Side-chain substitutions in a nanobody against a Leeuwenhoekiella protein

The target is the viral A-type inclusion protein from Leeuwenhoekiella, or possibly one domain of it: MNIFNKCLVVFACITLSASMSSCDANAALRDQYNTLFTEVIAIHDEIMPEMGKLTELQEQLQAQDSMTPAQQEILDKLKETDRSMMSWMHDFTDTYVKDRTPVAKMTAAELKENIEGLETELDEVKELRDFTNESIALAQKNLN

The starting nanobody, numbered sequentially along its chain, is: EVQLVESGGGLVQAGGSLRLSCVASGILISEHVMAWYRQPPGNERDWVATIFGLFPAYADSVKGRFTVSRDNAKNTLYLQMNSLEPEDTATYYCWDQNNDIWGQGTLVTVSS

The two are predicted to dock like this:
Amino acid sequence: MNIFNKCLVVFACITLSASMSSCDANAALRDQYNTLFTEVIAIHDEIMPEMGKLTELQEQLQAQDSMTPAQQEILDKLKETDRSMMSWMHDFTDTYVKDRTPVAKMTAAELKENIEGLETELDEVKELRDFTNESIALAQKNLN
Amino acid sequence: EVQLVESGGGLVQAGGSLRLSCVASGILISEHVMAWYRQPPGNERDWVATIFGLFPAYADSVKGRFTVSRDNAKNTLYLQMNSLEPEDTATYYCWDQNNDIWGQGTLVTVSS
């Protein structure tokens, strides 16, 4: 019965869930949220050094007296890459960065919704990385 | 356990610059989402800037004038404030989003 009395304290544990790890169902969800957020930003940080190359390649193509149709198409692809990156950062900031409810205060429903969203963002930022690398490689190949 | 201590506030003329610092202990700021908020006199706390990794984000009102950065070796978050205006007058707070921990604040007063 002493163990059963500890189960009756579960009501108080629910009201103090952030302070009791054995009763805190949201601790695992908060860890999952933080892990996904970190993974998304790690991919973004992988792309950021490459954005300087995007700018340089656009300048090189635009400095020519004329461009071939293939070079014009590559320039358009580089510009699309820049716009896609800026659009992604804007949307990610509005959804996951600006004026956020502290992770420690999110309900289970809020955490699950954000985790699903971050899983989608992870896929999107990986696609953005692949598109960025492809666009740079194509431009470098076609400038020589 | 977790402690954030802001400094660098003061009185500055419009058009001037200040650099705020937030020294952290009990966490590694490189592993957390860190932010600056400000509370103008008689108003609510407003978001200013956030940083995680190489990802900075800014409120529209401060874009191009303020820069958030950090020195991981010193475990310190910075806010460089340029082209200051009277509307920037506020108490500035450092925030650890992961733990929901705030610093004590540092007062910035911008005179016209």

All structures and binding effects here are computed rather than measured, and they could be mistaken.

(1) G53H/W95F may make the binder less potent than the starting design, which remains the incumbent. In CDR2, G53 only grazes the target's I41 and D45, whereas histidine rests against I41. In CDR3, phenylalanine keeps the contact that W95 makes with the target's P102. Nearby, the binder's L54 loses its backbone hydrogen bond to target D45, and its F55 loses touch with target W88. The imidazole ring may disturb CDR2, although the smaller ring at 95 could also contribute.

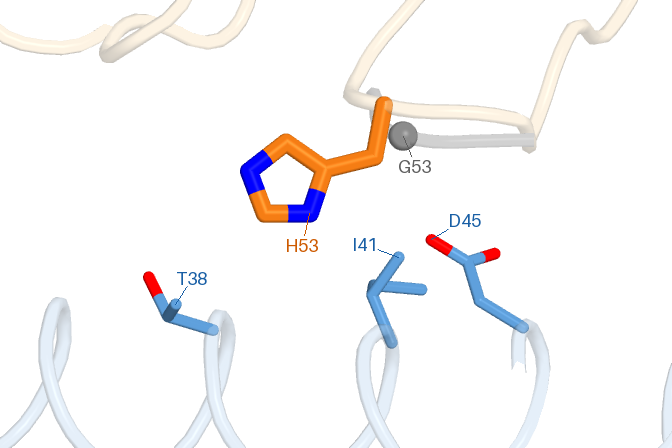
G53H beside the target's T38, I41 and D45, with the old side chain in gray, the new one in orange and target residues in blue. In every panel, a dashed line is a polar contact in that particular model; a bond that most other predictions lack is treated as absent in the text.

(2) The interface after F52S/Q97K is predicted to be less stable than the incumbent's. The binder's F52, in CDR2, lies across F37, T38 and I41 of a target helix, and serine reaches only I41. In CDR3, lysine replaces a loosely engaged glutamine, hydrogen-bonds to the backbone of target Y96 and D99, and pairs its own backbone with target V103. These polar gains probably fail to repay the loss of a ring covering a largely nonpolar patch.

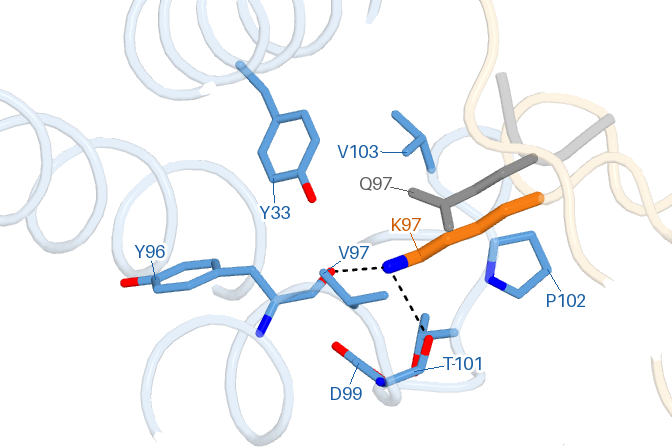
Q97K among the target's Y96, D99, P102 and V103.

(3) Benchmarked against the incumbent, V33I/W95F/Q97E ranks lower for predicted binding. Isoleucine in CDR1 meets the target's F37 as valine does, F95 still lies against target P102, and E97 gains a salt bridge with target R100. The contacts do not explain the decline. W95F is shared with variant 1, which casts suspicion on the smaller ring without isolating it.

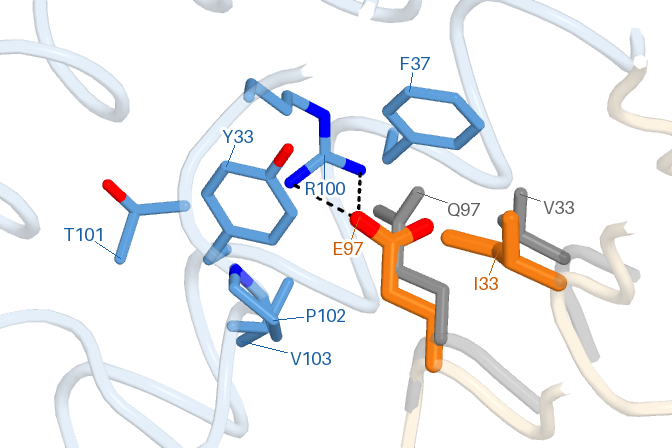
Q97E and V33I with the target's Y33, F37, R100 and P102.

(4) If T50S/N98Q is applied, binding is expected to go up, and this variant becomes the incumbent. Removing the methyl group at CDR2 position 50 loosens its contact with the target's V97. In CDR3, the longer glutamine brushes target A104 as well as N34, and the binder's framework residue W47 gains a contact with target T93. The small changes at the substituted sites do not clearly account for the gain, which may reflect a subtle reseating of the binder.

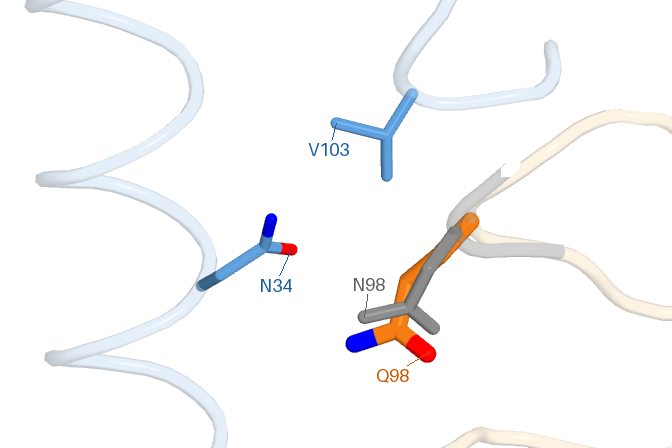
N98Q near the target's N34 and V103.

(5) Introducing F55G/A57T/Q97H sharply decreases predicted affinity relative to the incumbent. The variant cannot be placed reliably on the target, so only its former contacts are informative. The binder's F55, in CDR2, nestles among the target's I41, H44, W88, M89 and F92, bridging two helices. Its neighbor A57 sits against target T93, while its Q97 is only lightly engaged. Glycine would leave the largely hydrophobic site of F55 empty, the likeliest of the three causes.

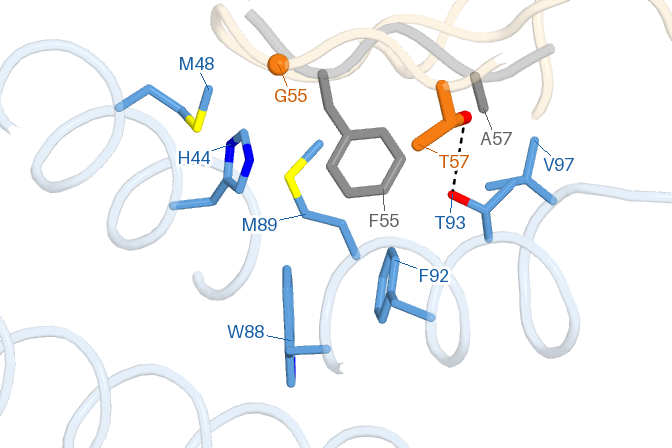
F55G and A57T with the target's H44, W88, M89, F92 and T93.

(6) S50D/F55W/Q98L may render the binder far less potent than the incumbent, and no dependable model of the complex emerges. Aspartate would put a charge near the target's nonpolar V97, tryptophan may be too large for the site that holds F55, and leucine removes an amide close to target N34. Any of these could be responsible.

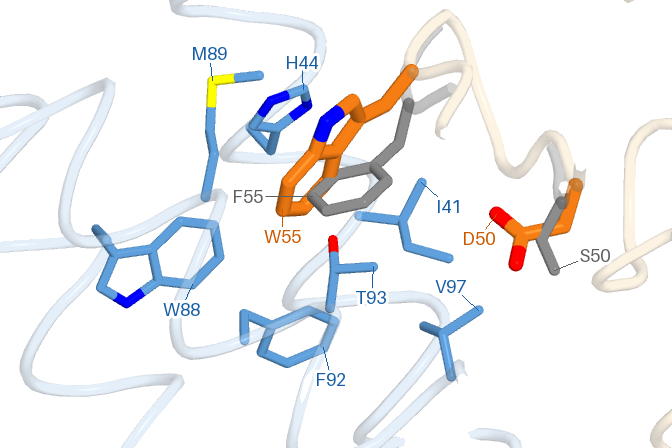
F55W and S50D with the target's I41, H44, M89, F92 and V97.

(7) After F52S/F55Y, the modelled interface is less stable than the incumbent's. Tyrosine keeps the contacts of the binder's F55 and adds hydrogen bonds to the backbone of target M89 and T93 and to the T93 side chain. Serine at 52, however, only skims the target's F37 and I41, and the binder's W47 parts from T93. As in variant 2, new hydrogen bonds seem not to offset the missing ring at 52. The effect of tyrosine alone remains unknown.

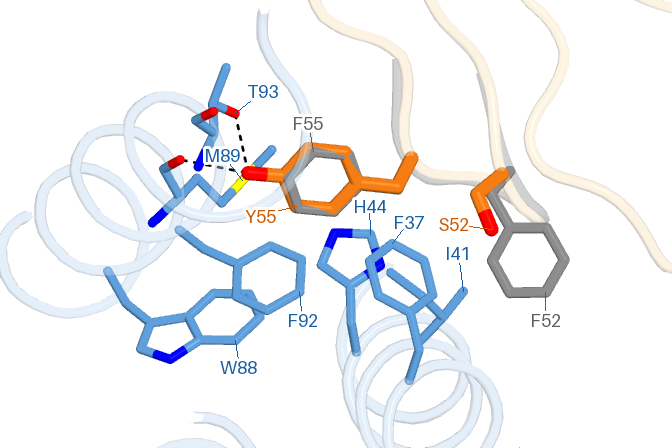
F55Y and F52S with the target's F37, I41, M89 and T93.

(8) Set against the incumbent, F52S/A57Y ranks far lower for predicted binding, and its position on the target is uncertain. Serine again removes the ring that covers the target's F37, T38 and I41, while tyrosine replaces a small methyl group lying against target T93. Because the earlier F52S variants still yield usable models, crowding at 57 plausibly compounds the loss.

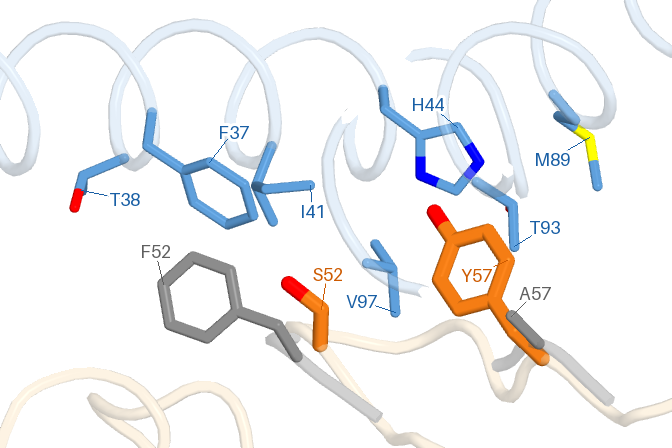
F52S and A57Y with the target's F37, T38, I41 and T93.

(9) With F55N/N99M applied, binding is predicted to fall below the incumbent's. Asparagine at 55 hydrogen-bonds to the target's H44 and D45 and still meets M89, but gives up I41, W88 and F92. The binder's F52 exchanges target F37 and T38 for F92 and V97, as though shifting toward the vacated space. CDR3 position 99 has no lasting contact as either residue, so the loss of nonpolar bulk at 55 is the more likely cause.

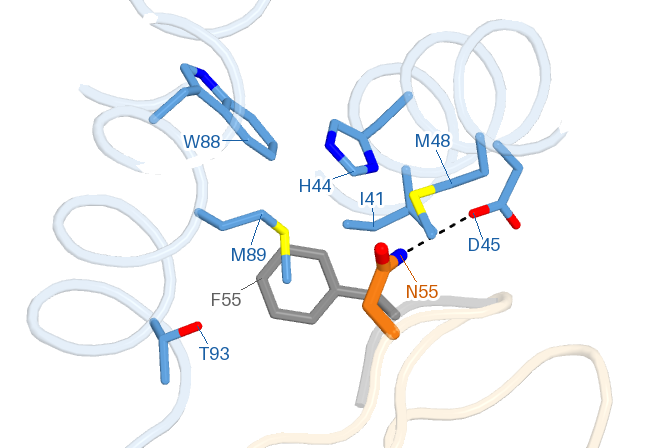
F55N among the target's I41, H44, D45, W88 and M89.

(10) Introducing S50T/L54G/P56T increases computed affinity, and all three CDR2 substitutions pass into the new incumbent. T50 restores close contact with the target's V97. G54 gives up leucine's contacts with target D45 and M48 but keeps the backbone hydrogen bond to D45, and T56, like the proline, only grazes target M89. The binder's F55 trades target W88 for V97, and its Q97 settles against target V103. Glycine and the removal of proline may let the loop seat itself better, though no single substitution can be credited.

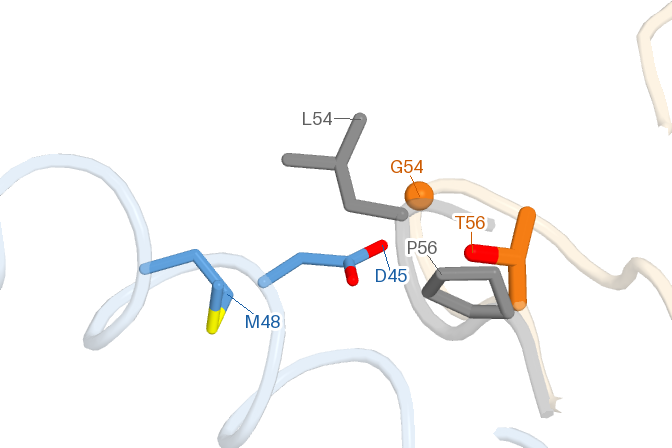
L54G and P56T near the target's D45 and M48.

(11) T50S/G53K may make the binder more potent still, and it replaces the incumbent. S50 again eases away from the target's V97, while K53 lies against target I41, presumably through the hydrocarbon part of its side chain. Target D45 is nearby, but no salt bridge appears. Elsewhere, the binder's framework residue Y37 gains hydrogen bonds to the side chain and backbone of target D99, and its Q98 takes over from Q97 in resting against target V103. Histidine also reaches I41 in variant 1, so that contact alone does not guarantee a gain.

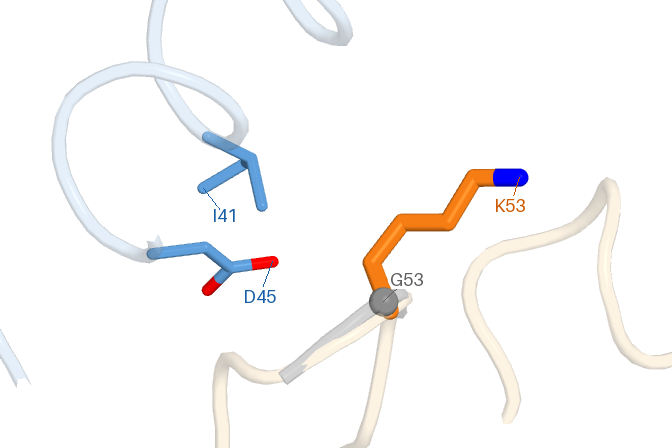
G53K beside the target's I41 and D45.

(12) The interface after Q98Y/N99I is predicted to be about as stable as before, and the incumbent stays. By this stage the binder's Q98 hydrogen-bonds to target N34, leans on V103 and pairs its backbone with that of A104. Tyrosine preserves all of this and adds some contact with N34. Binder position 99 only brushes target A104 with either side chain. The preserved interactions plausibly explain the even result.

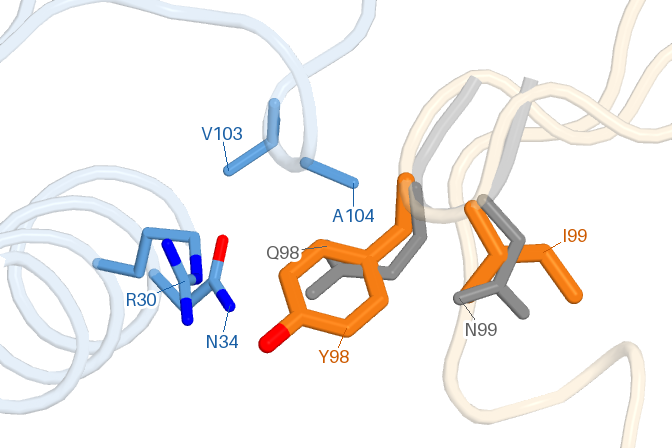
Q98Y and N99I with the target's R30, N34, V103 and A104.

(13) Compared with the incumbent, F52Y/F55L ranks much lower for predicted binding and yields no trustworthy docked structure. Tyrosine adds a hydroxyl to the ring that lies on the target's F37, T38 and I41. Leucine puts a smaller, branched group where F55 meets target I41, H44, M89, F92 and V97. Both changes look conservative, but the result suggests that at least one site depends on shape as well as hydrophobicity.

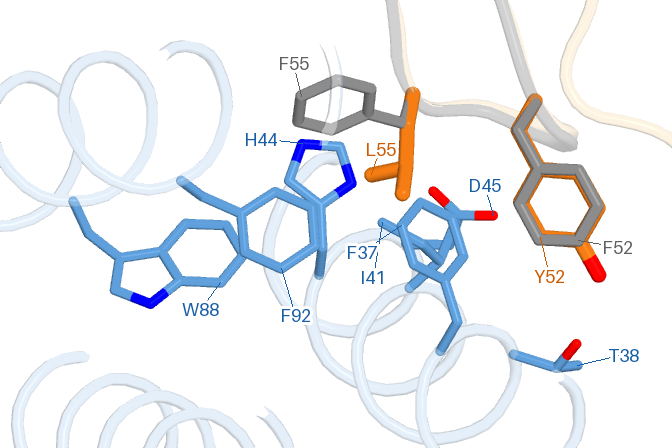
F55L and F52Y, laid onto the earlier design's pose, with the target's F37, T38, I41, H44 and F92.

(14) If H32Y/S50T is applied, binding is expected to stay roughly flat, so the incumbent is retained. CDR1 position 32 makes no persistent contact as histidine or tyrosine, and T50 regains the closer fit against the target's V97. Exchanges between serine and threonine have accompanied gains in both directions. That methyl group therefore probably matters little, and the accompanying substitutions are the likelier sources of those gains.

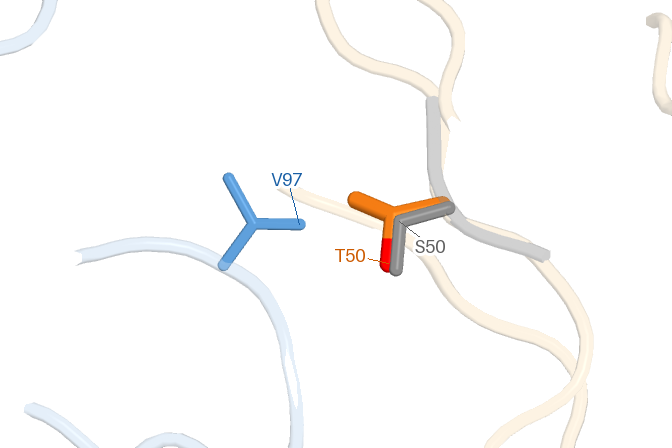
S50T next to the target's V97.

(15) Introducing K53E/A57E/Q98D lowers predicted affinity relative to the incumbent. E53 and E57 keep their predecessors' contacts with the target's I41 and T93, respectively. The shorter D98 loses the hydrogen bond to target N34, the close fit with V103 and the backbone pairing with A104, and the binder's Q97 loses its backbone bond to V103. This loosening of CDR3 could explain the decline, as could added negative charge facing a surface that includes target D45 and D99.

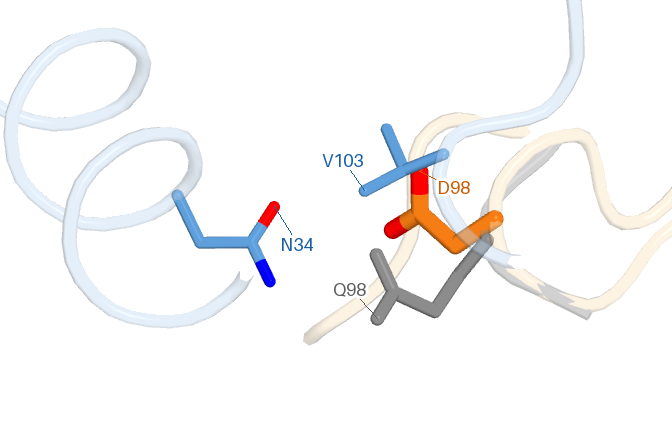
Q98D near the target's N34 and V103.

(16) S50G/F55L/N99F may leave the binder far less potent than the incumbent. G50 and F99, like the residues they replace, only skim the target's V97 and A104, respectively. L55 retains target I41, H44 and F92 but no longer reaches M89 or V97. Losses spread further, as the binder's Y37 gives up its bond to the backbone of target D99, its W47 leaves T93 and its F52 leaves T38, despite some new contacts with the target loop. Both F55L variants fare very poorly, which suggests that leucine underfills this site.

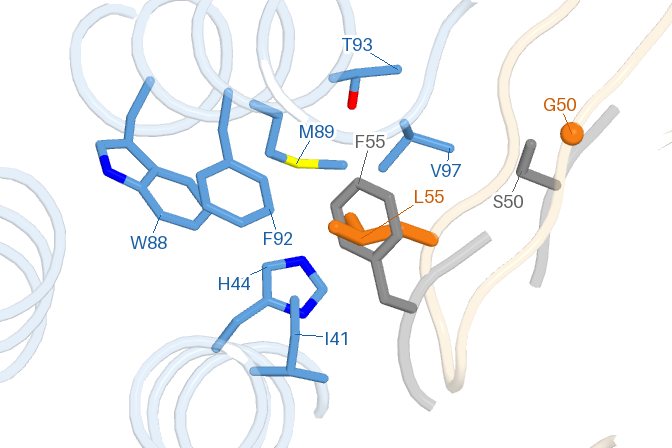
F55L and S50G with the target's I41, H44, M89, F92 and V97.

(17) The interface after I29F/K53G is predicted to be less stable than the incumbent's. CDR1 position 29 has no sustained target contact before or after, while glycine at 53 gives up the target's I41 and only grazes D45. This fits the inference that K53 contributes to the gain in variant 11, although an indirect effect of F29 cannot be excluded.

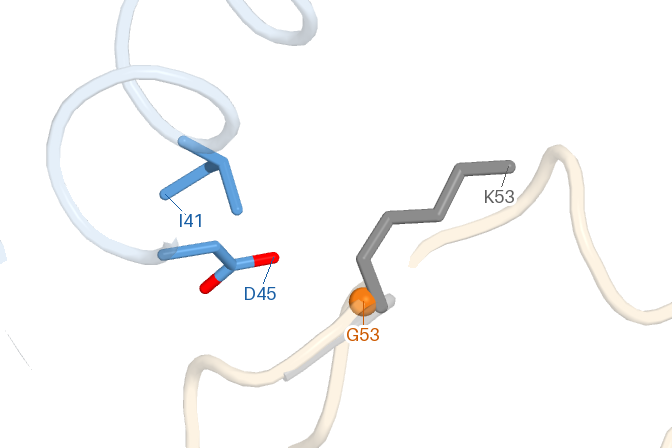
K53G beside the target's I41 and D45.

The best design overall is variant 11, which carries T50S/G53K/L54G/P56T/N98Q relative to the start. It ranks far above the starting nanobody for predicted binding, and its interface is modelled with confidence. Its sequence is: EVQLVESGGGLVQAGGSLRLSCVASGILISEHVMAWYRQPPGNERDWVASIFKGFTAYADSVKGRFTVSRDNAKNTLYLQMNSLEPEDTATYYCWDQQNDIWGQGTLVTVSS

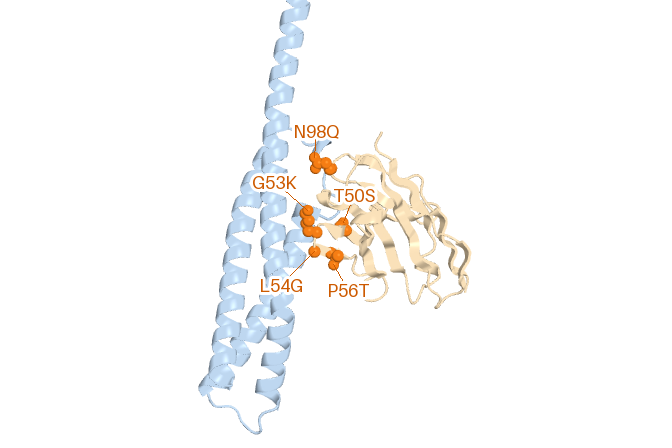
The whole final complex, with the target in pale blue, the binder in pale orange and side chains that differ from the start as orange spheres.

For this target, the predictions favor a hydrophobic center supplied by CDR2. The binder's F52 covers target F37, T38 and I41, and its F55 fills the site formed by target I41, H44, M89, F92 and V97. Every variant that replaces either phenylalanine ranks lower, though always with other substitutions present. Around them, the favored binder residues are lysine at 53 against target I41, glycine at 54 with its backbone bonded to target D45, serine or threonine at 50, and a small alanine at 57 against target T93.

The predictions also favor a grip on the target's loop from K98 to P102 and the helix that follows. The binder's framework contributes Y37, bonded to target D99, and W47, against target T93 and K98. In CDR3, W95 rests on target P102, D100 forms a salt bridge with target K105, and the backbones of Q97 and Q98 pair with target V103 and A104. Binder position 98 suits a side chain able to reach and hydrogen-bond to target N34, such as glutamine or tyrosine, while positions 32 and 99 appear tolerant. On this evidence, the changes to avoid are shrinking the aromatic side chains, enlarging position 57, adding several acidic residues at once, and giving up nonpolar contact for extra hydrogen bonds.